Our target is a bacterial HIT domain-containing protein. The site we are looking at brings together a strand, nearby loops and helical surface, including the helix at the end of the chain.

Here is the target sequence: MERHTDCSYCMCGTDNTLVDAFGIPMLDLPASKLILFKEQSHKGRVIVASKQHVDDISCMSEEDAAAFMADVRHVAAALHKAFNPDKINFGAYGDTMHHLHVHIVPKYKDDPFEFGDVFAMNPGRITLEPAQYDEITQAIIDNL

And here is our starting minibinder, 63 residues long: MSRYEGLPLTPRVREAARAVFAETVNKYAAVEVTEPDGRRYLWFFRRSPDGSELTPLNVEELR

Predicted structure:
């Protein structure tokens, strides 16, 4: 399995220095790595990164793509249970981060943030205290 | 609802968890265990801050 030492997602779980810039590693799932996004304008926003260093889902076998998407589905279901959002958005981009990852973004009608519009990639609005990140992490894991 | 309440934390599950946590620095991990009857489970564990304890949080049967 090829691992790129300059890739935050490849190194996540072994050396978290790079991923620490934007996320808090939560755990590995069967085909992916679950990362809590540090910017929490959308409470519960996470990243599901492939364990494979591939550009996008077209670079995976059908079996591997299905396993990856099963992880995405599993996490989204946990977010519904944990936070009861009005909607969940999914975004797979990576113009500069060429390792497949999906943002899973819970949205709430009564919050001031992009309900009815595209979520901001790096909004820089809300960061939390360590105990608050722990509470969110625990809530998600309790519902996985 | 947590399914952990109905499943025993056997030595097999404990050893699998230790093996997974030996491969990661993360506080949490999912641990897949296949029981002798062929049933597959995904356990979720937390590692204590000093690394000395692994606490099960939840478990789900895989199909």
């Amino acid at each position: 399995m090829e691992r790129h030492t300059d890739c935050s997602y490849c190194m996540c779980g072994t050396d978290n220095t790079l991923v620490d810039a934007f996320g808090i590693p939560m755990l590995d799932l069967p085909a992916s790595k679950l990362i809590l996004f540090k910017e929490q304008s959308h409470k519960g926003r996470v990243i599901v990164a492939s364990k494979q260093h591939v550009d996008d889902i077209s670079c995976m076998s059908e079996e591997d793509a299905a396993a990856f998407m099963a992880d995405v589905r599993h996490v989204a279901a946990a977010l519904h249970k944990a936070f009861n959002p009005d909607k969940i958005n999914f975004g797979a981009y990576g113009d500069t981060m060429h390792h497949l990852h999906v943002h899973i973004v819970p949205k709430y009608k009564d919050d001031p943030f992009e309900f009815g519009d595209v979520f901001a990639m790096n909004p820089g609005r809300i960061t939390l205290e360590p105990a608050q990140y722990d509470e969110i992490t625990q809530a998600i894991i309790d519902n996985l | 609802m947590s399914r952990y309440e109905g499943l025993p934390l056997t030595p097999r599950v404990r050893e699998a968890a230790r093996a997974v946590f030996a491969e990661t620095v993360n506080k949490y991990a999912a641990v897949e265990v296949t029981e002798p009857d062929g049933r597959r489970y995904l356990w979720f564990f937390r590692r204590s801050p000093d690394g000395s304890e692994l606490t099960p949080l939840n478990v789900e049967e895989l199909r």

Everything we say about binding, structures and outcomes alike, comes from computation rather than measurement.

At the outset, the binder's three-stranded sheet lays Y28, F44 and L57 against a hydrophobic patch that includes target L27, I141 and L144. A binder loop, T24 to N26, meets target G13, T14 and N16. Each design is built on, and compared with, the best so far, which we call the baseline.

## Design 1: E60R

Once E60R is introduced, the predicted interaction with the target strengthens greatly. The glutamate, on the binder's third strand, hydrogen-bonds to target H74. Arginine keeps that bond and also lies against the histidine, as its long chain and flat tip allow.

Elsewhere, binder F44 and L57 pick up target I141 and Q138 respectively, and binder N58 bonds to the backbone of I141, while binder A30 loses its backbone bond to target D28. The gain may reflect this broader adjustment. We carry E60R forward.

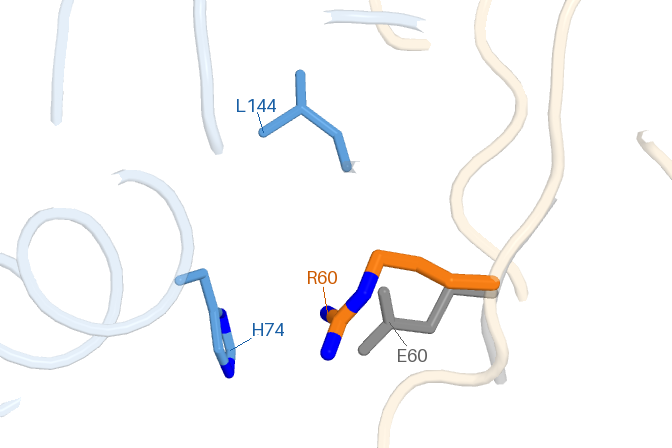
E60R beside target H74 and L144, with the old side chain gray, the new one orange and target residues blue. Dashes in these pictures mark polar contacts in a single prediction; the description keeps to bonds found in a majority of the models.

## Design 2: R46T

Following R46T, predicted affinity stays near the baseline. On the second strand, arginine reaches target Q138 with a hydrogen bond, whereas the shorter threonine finds no lasting partner. Binder K27 also loses its salt bridge to target D134, and binder L57 leaves Q138. These contacts appear dispensable, but with nothing gained we keep R46.

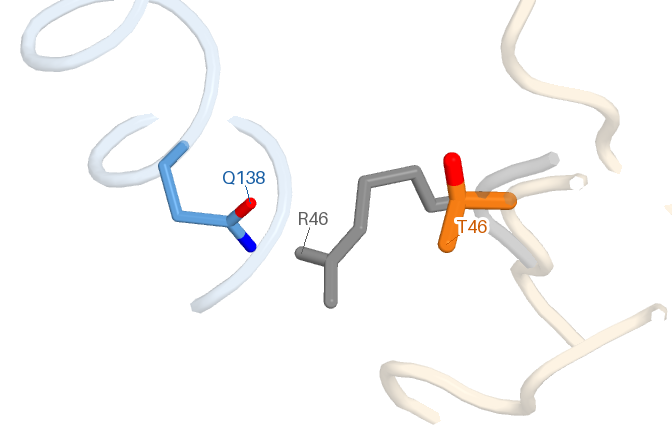
R46T with target Q138.

## Design 3: N58Y

The N58Y variant is predicted to be a far worse binder than the baseline. Asparagine here, on the third strand, hydrogen-bonds to the backbone of target I141 and D142. With tyrosine, the binder cannot be placed reliably. A small amide suits the exposed carbonyls at a helix end, and tyrosine is plausibly too long to do that job.

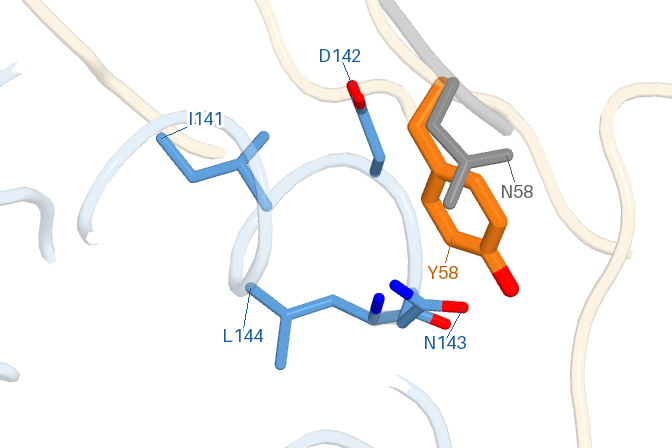
N58Y laid onto the earlier design's pose, with target I141, D142, N143 and L144.

## Design 4: A30L

A30L is expected to leave the binder holding the target much less tightly. This first-strand alanine only grazes target L27 and D28. Leucine rests against L27, but the whole binder shifts. Although new contacts form with target G13, P25 and M26, binder Y28 loses L27 and I141, and binder F44 loses L27. The extra bulk seems to lever these rings off their patch, so alanine stays.

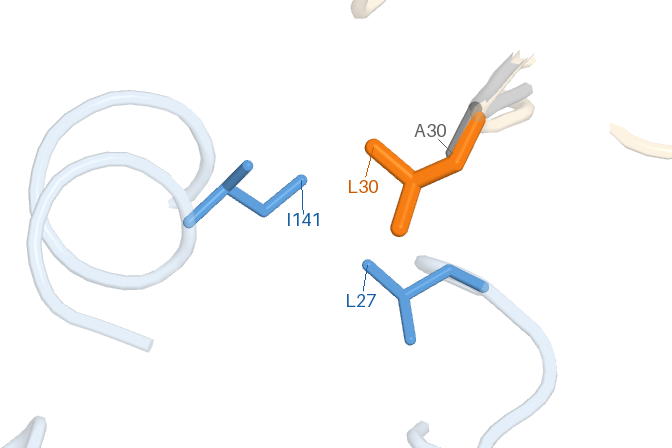
A30L with target L27 and I141, the old binder laid onto the new pose.

## Design 5: Y4F

Now Y4F, which improves predicted affinity. It removes a hydroxyl from a loop near the binder's N-terminus. Neither ring makes a consistent target contact, and the one change elsewhere is that binder L57 leaves target Q138. The contacts do not explain the gain. Y4F joins E60R in the baseline.

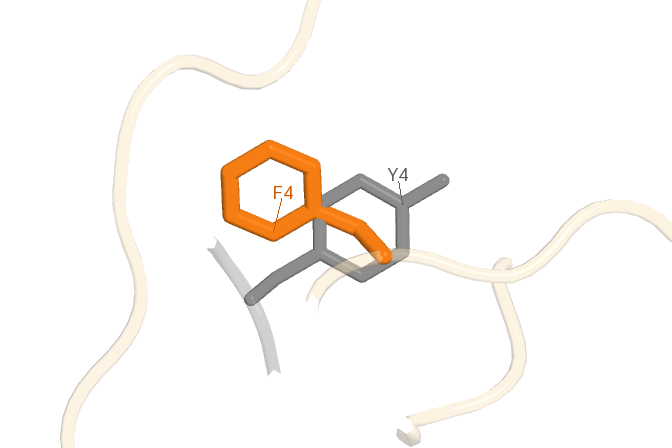
Y4F, the old binder laid onto the new pose, with no target residue near enough to draw.

## Design 6: A30E and R46K

Once A30E and R46K go in together, the modelled interaction weakens sharply. Glutamate presses on target L27, which alanine only skimmed, and lysine trades a faint contact with target Q138 for a salt bridge to D134. The binder shifts, and its loop gains contacts, but Y28 loses target L27 and I141, and F44 loses target L144.

The resemblance to A30L suggests crowding at position 30, though we cannot separate the two substitutions. Neither is kept.

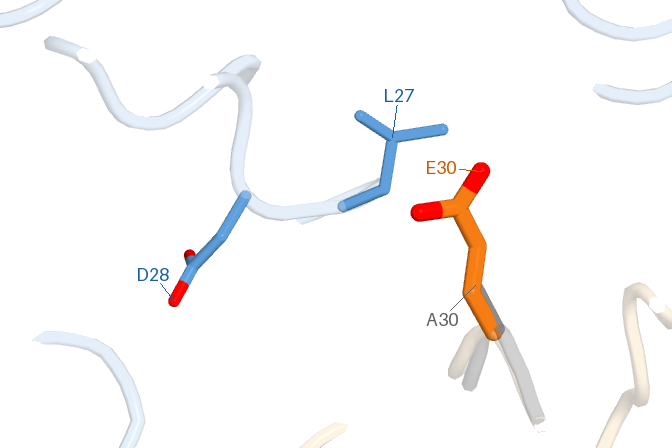
A30E with target L27 and D28, the old binder laid onto the new pose.

## Design 7: E23A

Computed affinity after E23A is about level with the baseline. This position in the binder's helix only brushes target G13 and T14, with either side chain, so its charge appears to contribute little. The baseline is unchanged.

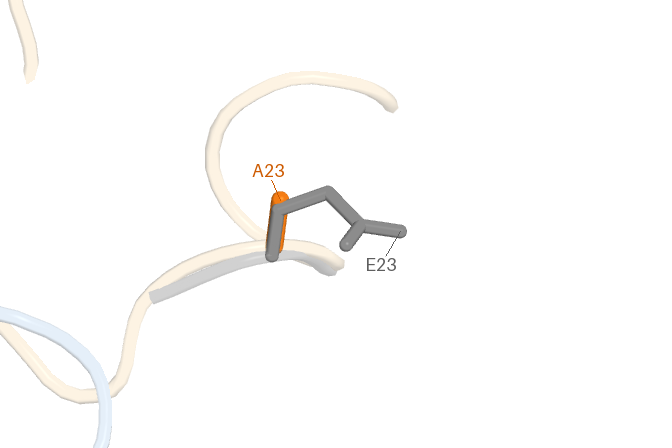
E23A, with no target residue near enough to draw.

## Design 8: V25S

The V25S variant comes out as a much poorer binder in the prediction. Valine, in the binder's loop, makes a backbone-to-backbone hydrogen bond with target G13 and nestles against T14. Serine keeps that bond and adds another to G13, but gives up T14, and binder N26 loses its bond to target N16. Apparently the added hydrogen bond cannot make up for the lost fit. We keep valine.

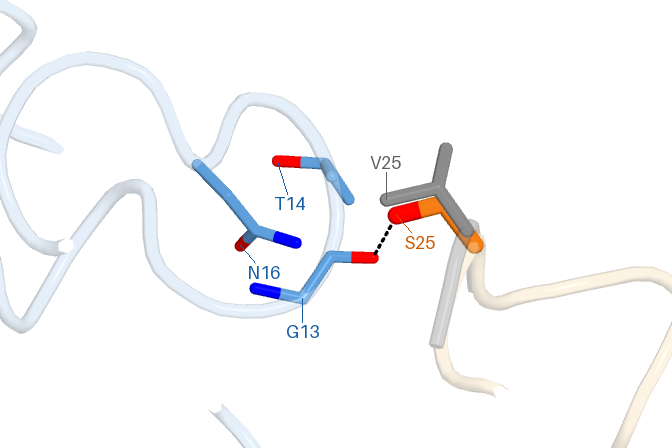
V25S with target G13, T14 and N16.

## Design 9: V25P

V25P, we predict, leaves the binder attached about as tightly. Proline has no backbone NH to donate, and the bond to target G13 disappears, but its ring still covers T14. Binder L42 and L57 also gain contact with target P30 and Q138 respectively. Set beside serine, this suggests that nonpolar contact with T14 matters more than the backbone bond. Valine remains in the baseline.

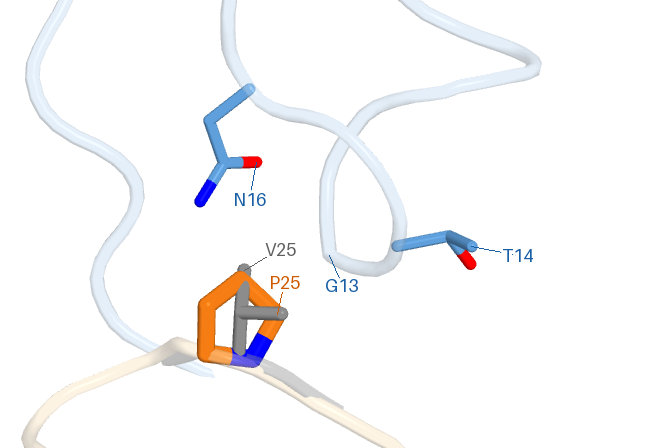
V25P with target G13, T14 and N16.

## Design 10: E23A and V31A

Next, E23A with V31A: the pair improves predicted affinity. Position 23 remains at the fringe of target G13 and T14, and position 31, on the first strand, has no stable target contact before or after. Binder L42 gains target P30, while binder R60 loses a bond to the backbone of target L144.

Since E23A alone changes little, either V31A or the combination may be responsible, and the contacts offer no clear mechanism. We carry both forward.

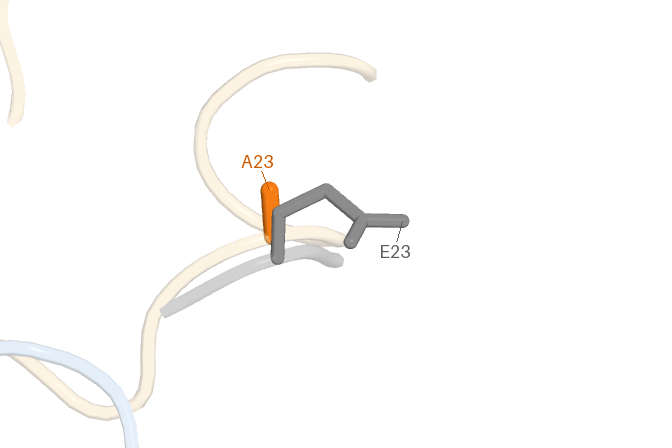
E23A from this pair, with no target residue near enough to draw.

## Design 11: F44Y and N58H

With F44Y and N58H introduced, the predicted interaction persists much as before. On the second strand, tyrosine keeps phenylalanine's contacts with target L27, I141 and L144, though not L29. At position 58, asparagine bonds to the backbone of target I141, D142 and L144. Histidine retains the L144 bond and leans on D142 and L144.

The pair preserves an aromatic ring and a compact hydrogen-bond donor, which may be why it is tolerated. Neither substitution is adopted.

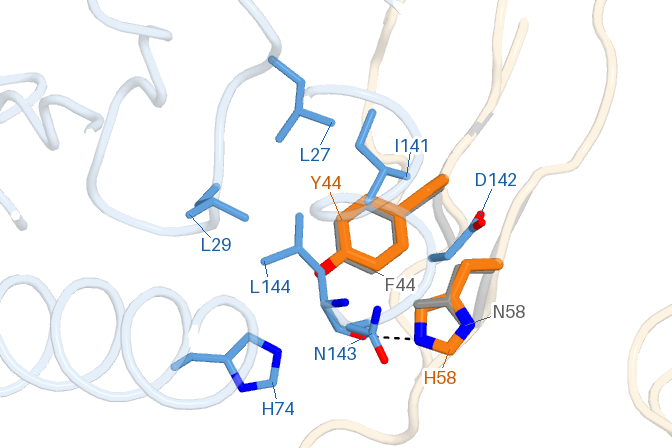
F44Y and N58H with target L27, L29, H74 and I141 through L144.

## Design 12: N58D

Predicted affinity following N58D falls far below the baseline, and no dependable pose emerges. Aspartate is nearly the same size as asparagine, but it cannot donate those hydrogen bonds to the target backbone. It would also bring negative charge toward the carbonyls and target D142. Taken with tyrosine and histidine, this suggests that the position needs a donor of modest size. N58 stays.

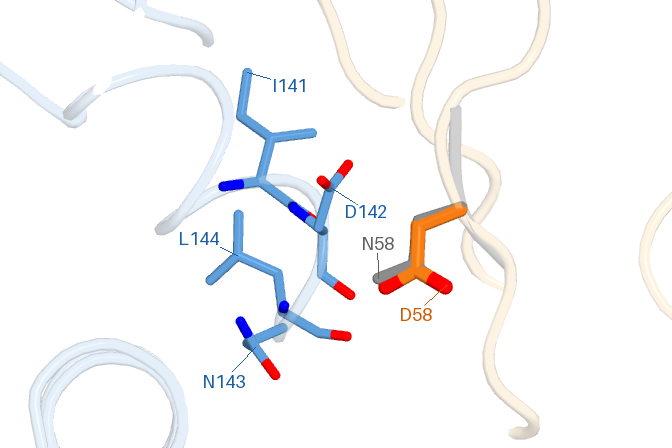
N58D laid onto the earlier design's pose, with target I141, D142, N143 and L144.

## Design 13: Y28M and A29W

The variant carrying Y28M and A29W is modelled as a far weaker binder. In the baseline's first strand, Y28 lies across target L27, T137 and I141, while A29 scarcely reaches L27. The variant has no trustworthy placement. Losing the tyrosine ring could hurt, as could making room for tryptophan, and we cannot tell which. Both are dropped.

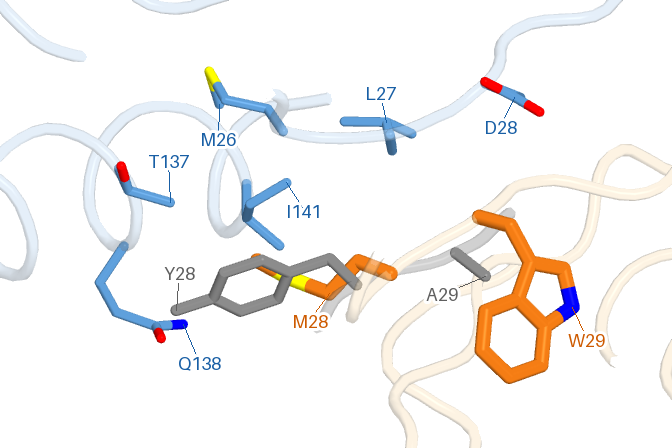
Y28M and A29W with target M26, L27, D28, T137, Q138 and I141.

## Design 14: L42H

L42H is expected to loosen the binder's hold. This second-strand position sits against target P30 with either side chain, so no lost contact explains the result. Proline's hydrocarbon ring probably suits leucine better than the more polar histidine. We keep leucine.

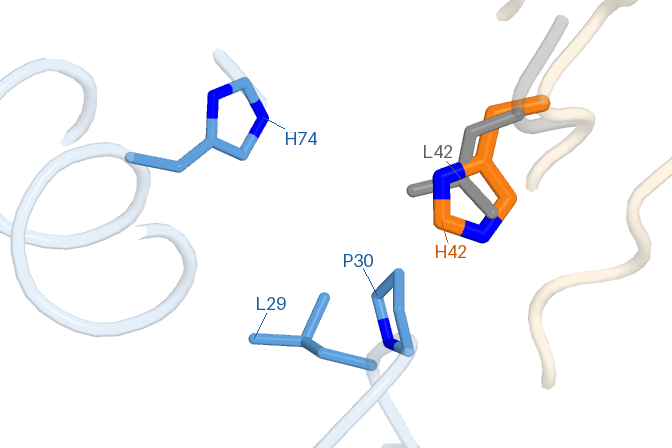
L42H with target L29, P30 and H74.

## Design 15: N26Q and E32T

Consider N26Q with E32T, which greatly weakens predicted affinity. In the loop, asparagine hydrogen-bonds to target N16, whereas the longer glutamine lies against G13 and P25. On the first strand, threonine keeps only a trace of glutamate's contact with target P30. Binder F44 also loses target I141. Either substitution could be to blame, and neither goes forward.

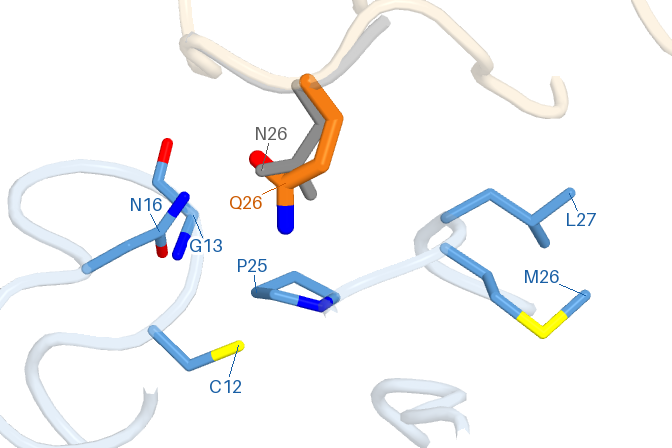
N26Q with nearby target residues, including G13, N16 and P25.

## Design 16: R60V

Once R60V is introduced, the computed interaction weakens. Arginine both bonds to target H74 and lies against it, while valine hardly reaches H74 or L144. Recall that glutamate offers only the hydrogen bond. Arginine's advantage may be that it supplies both kinds of contact, and it stays.

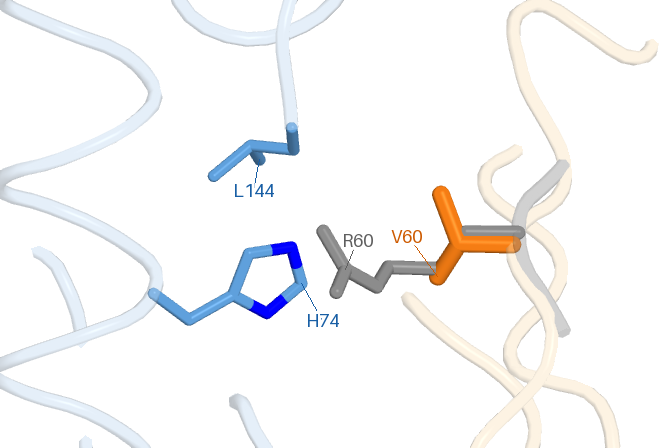
R60V with target H74 and L144.

## Design 17: L57E

Predicted affinity following L57E is roughly maintained. On the third strand, glutamate preserves leucine's contact with target I141 and adds a hydrogen bond to Q138. However, it sits near the like charge of target D142, and binder F44 loses I141. Gains and costs may cancel, and we keep leucine.

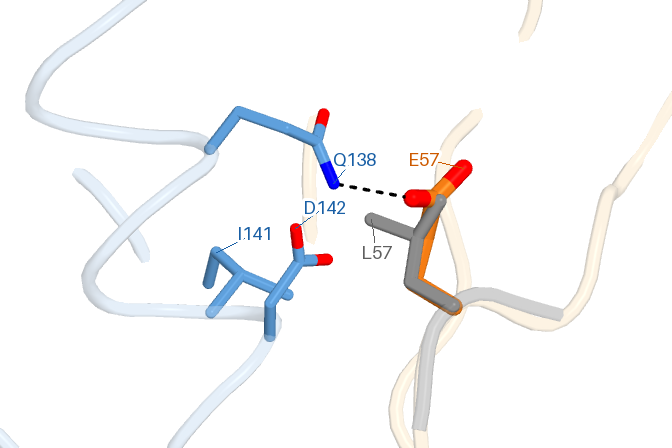
L57E with target Q138, I141 and D142.

## What this target wants

The best design carries Y4F, E23A, V31A and E60R. It is predicted to bind far better than the start, with a confidently modelled interface.

Here is its sequence: MSRFEGLPLTPRVREAARAVFAATVNKYAAAEVTEPDGRRYLWFFRRSPDGSELTPLNVRELR

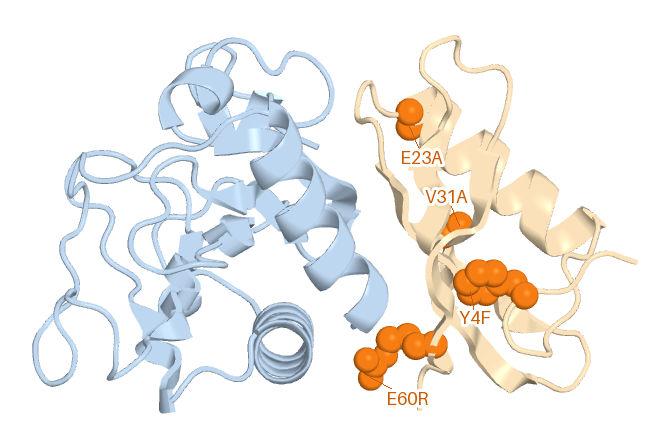
The final complex, target pale blue and binder pale orange, with side chains that differ from the start as orange spheres.

The predictions favor aromatic rings at binder positions 28 and 44, covering the patch around target L27 and I141, with a small residue at 30 to let them settle. They favor a compact hydrogen-bond donor at 58 for the end of the target's last helix, arginine at 60 for target H74, and leucine at 42 for target P30. In the binder's loop, they favor a nonpolar side chain at 25 against target T14, and asparagine at 26 for target N16. The preferences at 26, 28 and 44 are less certain, since those positions change only in pairs.

Binder positions 23, 46 and 57 appear more forgiving, and residues away from the interface can matter too. What the predictions tell us to avoid is bulk at 30, a large ring or negative charge at 58, a short side chain at 60, and polar replacements at 25 or 42.